The target is a bacterial holo-[acyl-carrier-protein] synthase.

Target sequence: MIVGLGIDLAEVPRIRASMERYGERFLARIYTEAERRYCATKRYPEQNLAARFAAKEAAAKALGTGISRGVGWQDLEVQRTPGRPPQMVLHGRARVLADALGVARISLSVTHTDAYATAVVIFEGMAP

Starting nanobody, numbered sequentially along the chain: EVQLVESGGGLVQAGGSLRLSCVASGILVRDHVIAWYRQPPGNERDWVATIWGEFTMYADSVKGRFTVSRDNAKNTLYLQMNSLEPEDTATYYCWDVDTNIWGQGTLVTVSS

Co-folded model of the target and the binder:
């Protein structure tokens, strides 16, 4: 049973503008080291950063809180294992809230172009 | 032919500073995504920092102590390492993400 759903669209130029304005502080506030490490190995770091930004927003929408009420950006981590699709992993307050909603599985899909990144997050409970 | 050559490694006391250089040929460093990695003795290469365009990202273990910079006229990247610790002992490499070319590395040893 679906217990949460979120979608988000991020504009790559807006991610770039935030990096230009705030520099490393923006990156360190939003992204975990693992996320920065992954994006730092890509030919298009901004596109990959935008995809993770959209994924975090989508996960926050699926929780029903947004990035608020103790849910921080780094609590909504996109993990990547080579050869496998990206996965949404919840930490801290986000994990607590997901457990309270009965979330048993989290599905994440992302795609991006040079201009946009979008992500969908689905929270599922146990089968009926 | 793309080549990256690191230099500036050596022995330094804990708390000291060192500047590494990565001289590139066959590419323009301003147009590429280029990273510093390090390989501690007996361990795998580990990410240190990346520079592309006007942006930088750093591993948490070096943030605040290490700074990456670029001199486009010399086609060279620098890694300024301050407040060095014995745990920073490693061979340091630069890596061009776009071409997947690595330098040969420069050894940094931090003594107590």
């Amino acid at each position: 049973m679906i217990v949460g759903l979120g979608i988000d669209l991020a504009e790559v130029p807006r991610i770039r503008a935030s990096m230009e304005r705030y520099g490393e502080r923006f990156l360190a506030r939003i992204y975990t080291e693992a996320e920065r490490r992954y994006c730092a190995t890509k030919r298009y770091p901004e596109q990959n950063l935008a995809a993770r930004f959209a994924a975090k927003e989508a996960a926050a929408k699926a929780l029903g809180t947004g990035i608020s009420r103790g849910v921080g950006w780094q609590d909504l981590e996109v993990q990547r294992t080579p050869g496998r699709p990206p996965q949404m992993v919840l930490h801290g307050r986000a994990r607590v809230l997901a457990d309270a909603l009965g979330v048993a599985r989290i599905s994440l899909s992302v795609t991006h172009t040079d201009a946009y990144a979008t992500a969908v997050v689905i929270f599922e409970g146990m089968a009926p | 032919e793309v080549q990256l050559v690191e230099s500036g490694g050596g022995l330094v006391q804990a708390g000291g500073s060192l500047r590494l250089s990565c001289v590139a040929s066959g590419i323009l460093v301003r147009d590429h995504v280029i990273a510093w990695y390090r390989q501690p003795p007996g361990n795998e290469r580990d990410w240190v920092a990346t520079i592309w365009g006007e942006f930088t990202m750093y591993a948490d273990s070096v943030k605040g102590r290490f700074t990456v910079s670029r001199d486009n006229a010399k086609n060279t990247l620098y890694l300024q390492m301050n407040s060095l610790e014995p745990e920073d002992t490693a061979t340091y490499y630069c890596w061009d993400v776009d071409t997947n070319i690595w330098g040969q590395g420069t050894l940094v040893t931090v003594s107590s």

All structures and outcomes here come from computational prediction, and none has been measured in an experiment.

## Mutant 1: positions 55, 56 and 97

F55→L/T56→H/V97→T is predicted to diminish binding sharply. In the template, the best design so far, CDR2's F55 lies against the target's helical R16, M19 and E20, T56 grazes target E24 and L27, and CDR3's V97 meets target T41 and K42. The mutant cannot be placed reliably. Losing the broad aromatic ring may matter, but the swaps cannot be separated. The starting design stays.

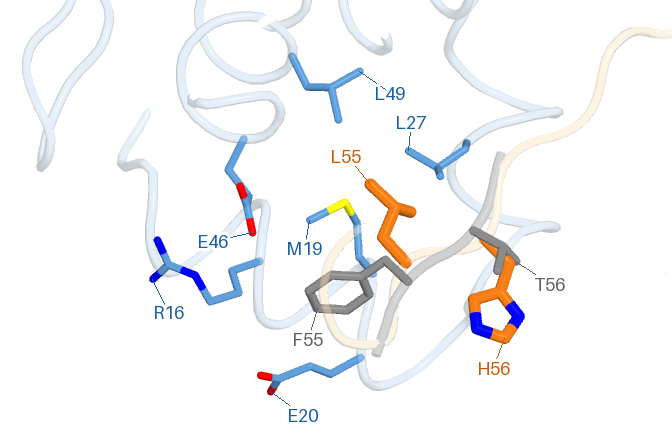
F55→L/T56→H laid onto the template's pose near target R16, M19, E20 and L27, with old side chains gray, new ones orange and target residues blue. Each close-up shows one of several predicted models, with close polar atoms joined by dashes; only those that persist from model to model count as bonds in the text.

## Mutant 2: position 33

V33→M brings a large predicted drop in binding. The template's V33, in CDR1, nestles against the target's loop residue R43 and neighboring P45. With methionine, no dependable complex emerges. Both side chains are hydrophobic, so the likelier problem is that a long chain does not fit where a short, branched one does.

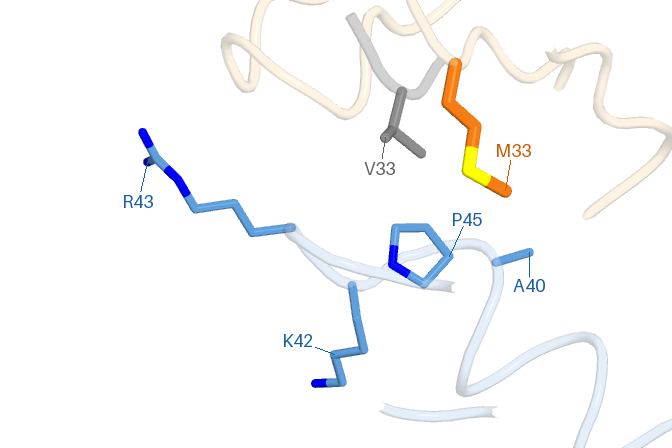
V33→M beside target K42, R43 and P45.

## Mutant 3: positions 50, 52 and 56

Predicted binding falls steeply with T50→W/W52→K/T56→N. In CDR2, T50 sits against target A40, while W52 covers target M19, P45, E46 and L49 and hydrogen-bonds to E46. The mutant's placement is uncertain. Tryptophan may crowd A40, and lysine lacks the flat surface of W52, though neither effect is isolated.

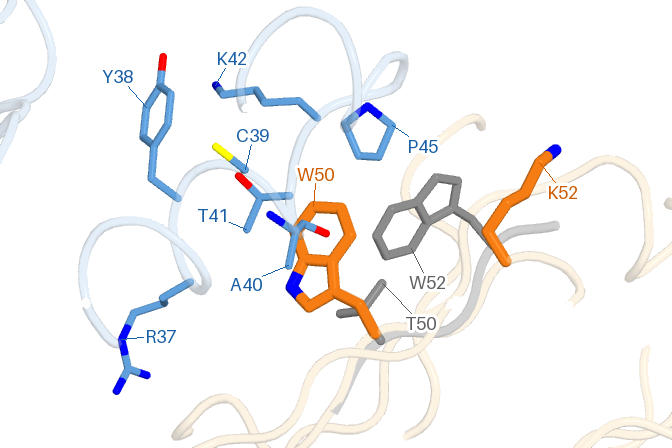
T50→W/W52→K overlaid on the template's pose near target A40, T41 and P45.

## Mutant 4: positions 33, 52 and 55

V33→R/W52→H/F55→R is expected to diminish binding greatly. No trustworthy arrangement replaces the template's contacts. Plausibly, the new arginines are unwelcome beside the target's own R43 and R16, and histidine covers less of target M19 and P45 than tryptophan does.

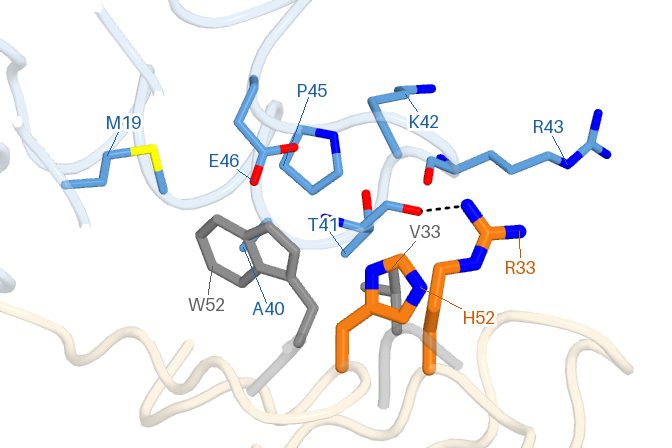
V33→R/W52→H near target M19, R43, P45 and E46.

## Mutant 5: position 98

D98→E is predicted to boost binding. In CDR3, D98 touches target R43 and makes a hydrogen bond to it involving backbone. E98 keeps the contact and forms a salt bridge instead, a likely source of the gain. Elsewhere, the binder's T50 gains a hydrogen bond to the backbone of target A40, and W52 loses touch with target L49. This mutant becomes the template.

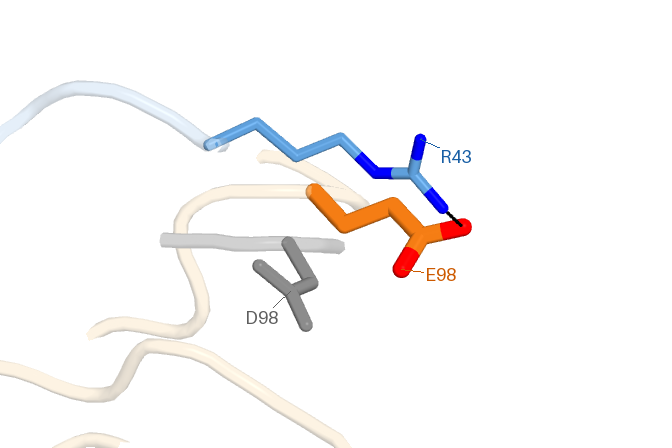
D98→E beside target R43.

## Mutant 6: position 33

With V33→D, modelled binding diminishes drastically. Valine's contacts with target R43 and P45 give way to an unresolved pose. An acid might seem a natural partner for R43, but here it probably puts a charge in a snug site where shedding water is costly. Small size alone does not appear to be enough.

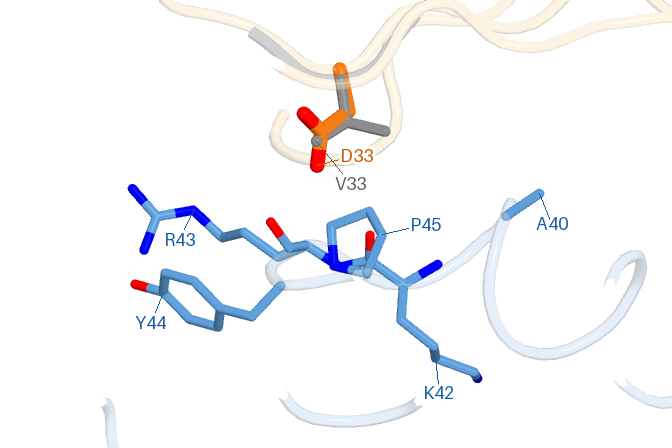
V33→D superimposed on the template's pose near target R43, Y44 and P45.

## Mutant 7: position 58

Y58→L leaves predicted binding essentially unchanged. In the template, CDR2's Y58 has a backbone hydrogen bond with target R36, whereas L58 makes no consistent contact. Neither that bond nor the ring seems to contribute much. The template keeps Y58.

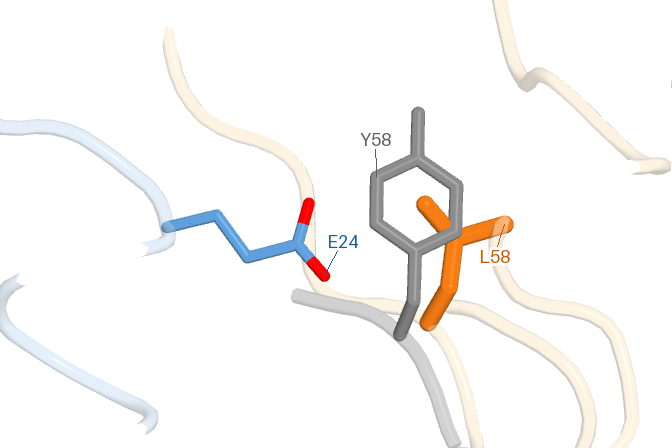
Y58→L near target E24.

## Mutant 8: positions 52, 55 and 59

W52→N/F55→S/A59→H is predicted to diminish binding severely. The binder's W52 and F55 both rest on target M19, while A59 only brushes target E33. The mutant finds no well-defined position. Replacing both rings with small polar groups probably strips away nonpolar contact, although H59 may also contribute.

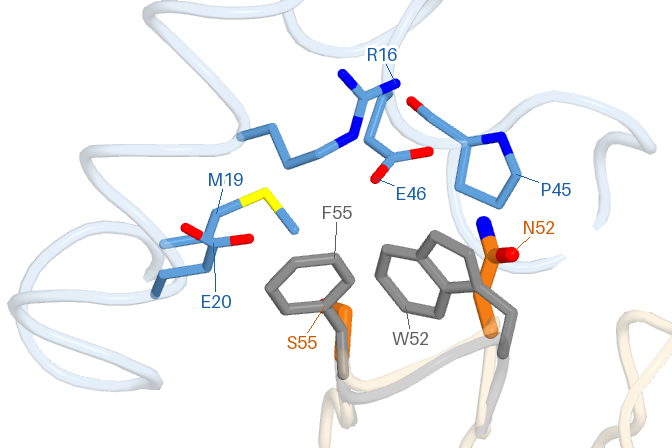
W52→N/F55→S laid onto the template's pose near target R16, M19, E20, P45 and E46.

## Mutant 9: position 56

T56→N diminishes predicted binding. Both threonine and asparagine only skim target E24 and L27, so the contacts do not explain the loss. T56 stays.

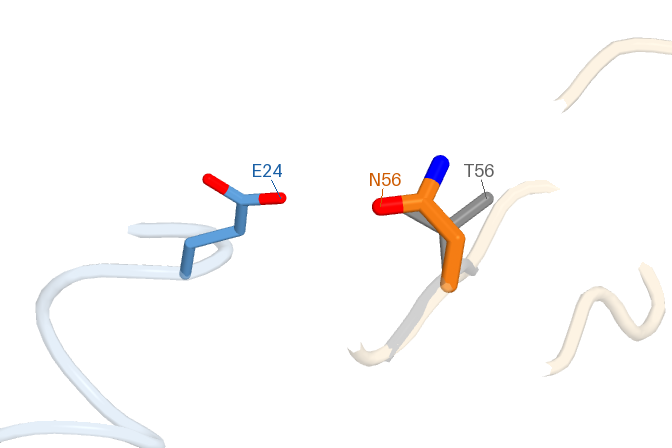
T56→N near target E24.

## Mutant 10: position 33

A predicted boost in binding follows V33→T. Valine rests against target R43 and P45. Threonine keeps the P45 contact and hydrogen-bonds to the backbone of R43, while the binder's W52 loses its close fit against target E46. Threonine has nearly valine's shape, with a hydroxyl replacing a methyl, so it likely adds a polar bond without methionine's length or aspartate's charge. T33 joins E98 in the template.

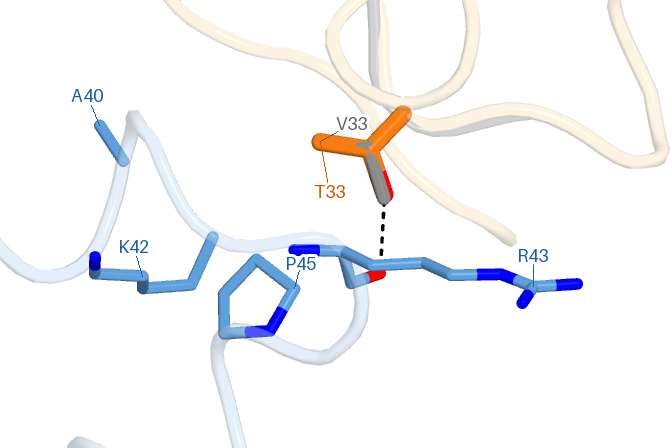
V33→T beside target K42, R43 and P45.

## Mutant 11: positions 50, 52 and 98

T50→F/W52→F/E98→Q cuts predicted binding heavily, and the model cannot settle on a complex. Each swap removes a polar feature: the T50 hydroxyl near the backbone of target A40, the W52 ring NH that can bond to target E46, and the E98 charge paired with target R43. Any of these, or the added bulk at 50, could be responsible.

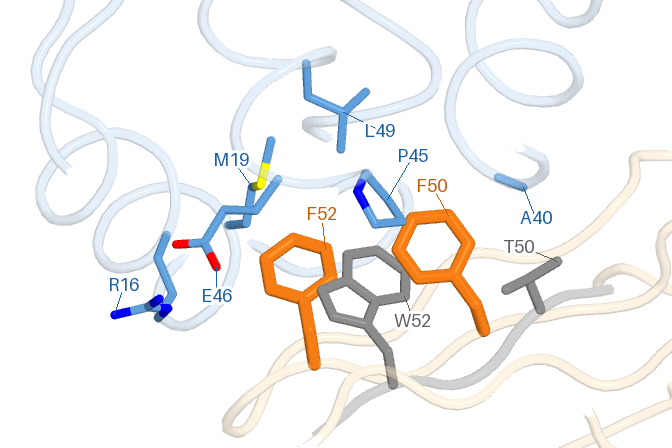
T50→F/W52→F near target M19, A40, P45 and E46.

## Mutant 12: position 33

For T33→W, the prediction is greatly diminished binding. Threonine's hydrogen bond to the target's R43 backbone and its contact with P45 have no reliable counterpart in the mutant. As with methionine, the site probably cannot hold the larger side chain.

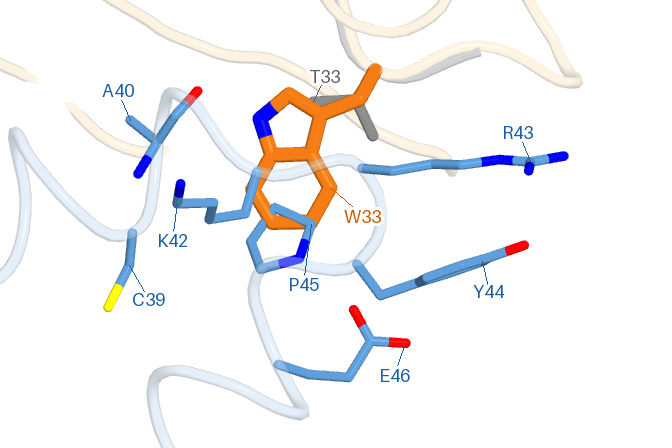
T33→W overlaid on the template's pose near target K42, R43, Y44 and P45.

## Mutant 13: position 97

V97→T makes little difference to predicted binding. Both residues lie against target T41 and K42, and the hydroxyl gains no hydrogen bond, unlike the same swap at 33. This tolerance suggests that mutant 1 suffered mainly from its CDR2 swaps, although its template was different. V97 is retained.

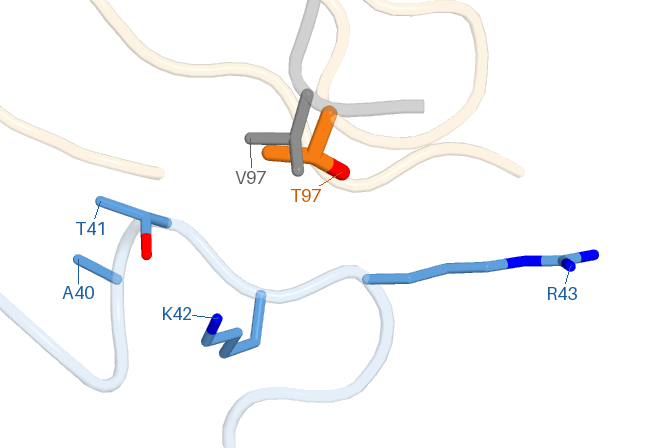
V97→T beside target T41 and K42.

## Mutant 14: positions 34, 54 and 98

I34→M/E54→K/E98→D boosts predicted binding. In CDR2, E54 sits near the like charge of target E20, whereas K54 lies against E20 and forms a salt bridge. Position 34, in CDR1, makes no lasting target contact before or after. D98 preserves the salt bridge to target R43, so glutamate's extra length is not required for it, and V97 loses contact with target T41.

Turning repulsion into attraction at 54 is the most plausible explanation, but that swap is not tested alone. The template takes all three swaps.

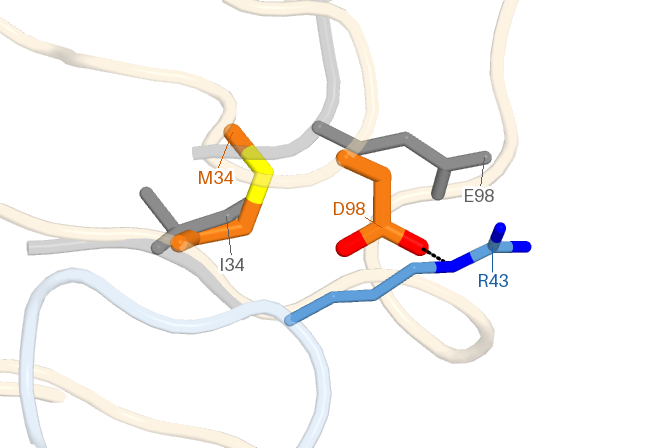
I34→M/E98→D, shown with target R43.

## Mutant 15: positions 50, 55 and 98

Binding is predicted to diminish markedly with T50→Y/F55→K/D98→S. The mutant has no credible placement. Tyrosine may be too large against target A40, lysine trades a ring for a positive charge near target R16, and serine cannot form a salt bridge with target R43. Their separate costs are unknown.

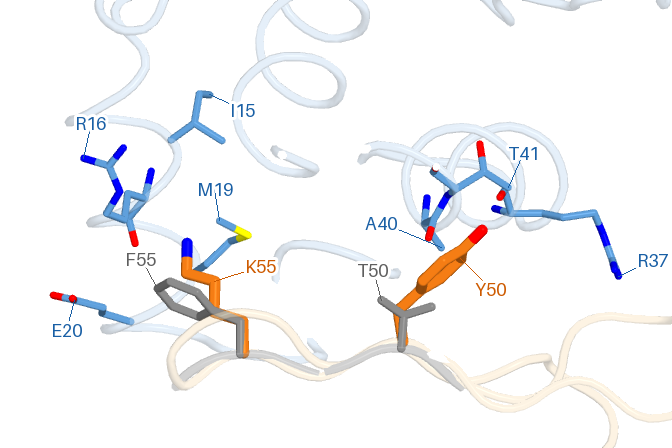
T50→Y/F55→K superimposed on the template's pose near target R16, M19, E20 and A40.

## Mutant 16: positions 33, 55 and 58

T33→K/F55→Y/Y58→L is computed to diminish binding by a wide margin. The complex remains well defined. K33 still touches target P45, but leaves R43 and hydrogen-bonds to the backbone of K42 instead. Y55 keeps target M19 and E20 and adds a hydrogen bond to E20, but loses R16. L58 retains the backbone bond with target R36 and gains contact and a backbone bond with E24. Elsewhere, the binder's M57 loses target C39, V97 shifts from target K42 to T41, and W52 regains its fit against target E46.

New hydrogen bonds evidently do not guarantee a predicted gain. Since Y58→L alone is neutral in an earlier template, suspicion falls on Y55 and especially K33, a long cation beside the target's K42 and R43.

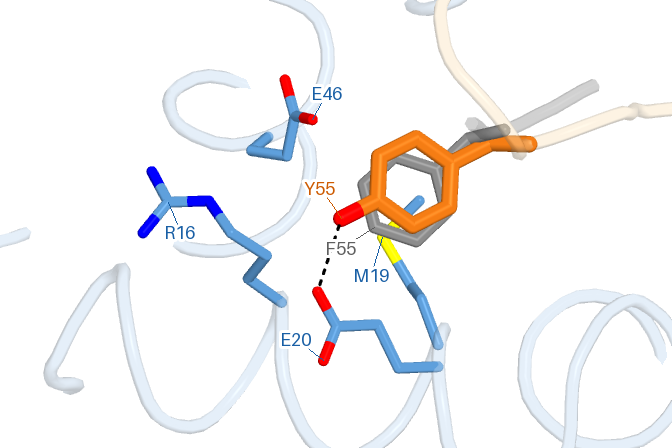
F55→Y beside target R16, M19, E20 and E46.

## What the target wants

The best design is mutant 14, predicted to bind far better than the start. It carries V33→T/I34→M/E54→K, with position 98 back at aspartate.

Final sequence: EVQLVESGGGLVQAGGSLRLSCVASGILVRDHTMAWYRQPPGNERDWVATIWGKFTMYADSVKGRFTVSRDNAKNTLYLQMNSLEPEDTATYYCWDVDTNIWGQGTLVTVSS

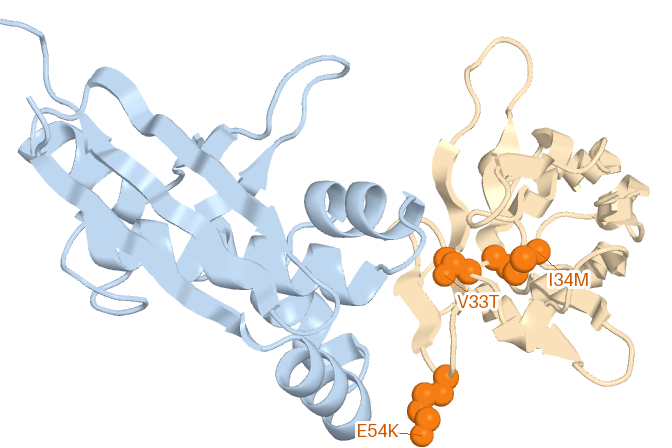
The final complex, with the target pale blue, the binder pale orange and side chains that differ from the start as orange spheres.

The predictions favor a small, uncharged, β-branched residue at binder position 33, ideally threonine, which meets target P45 and bonds to the R43 backbone. They also favor complementary charges: either acid at 98 for target R43, and probably lysine at 54 for target E20.

In CDR2, they favor keeping W52 and F55 over the target's M19 patch and a compact T50 against A40, although these positions are only changed in combination. Threonine is preferred to asparagine at 56, while 58 tolerates leucine and 97 tolerates threonine.

The rest of the modelled interface is never varied. The binder's M57 and framework W47 lie along the target helix bearing R36 and A40, and W95 meets target T41. Framework D46 and D60 form salt bridges with target R37 and R36, respectively.

The predictions argue most clearly against long, bulky or charged side chains at 33. With less certainty about the individual swaps, they also disfavor aromatics at 50, replacing the rings at 52 and 55, and removing the negative charge at 98.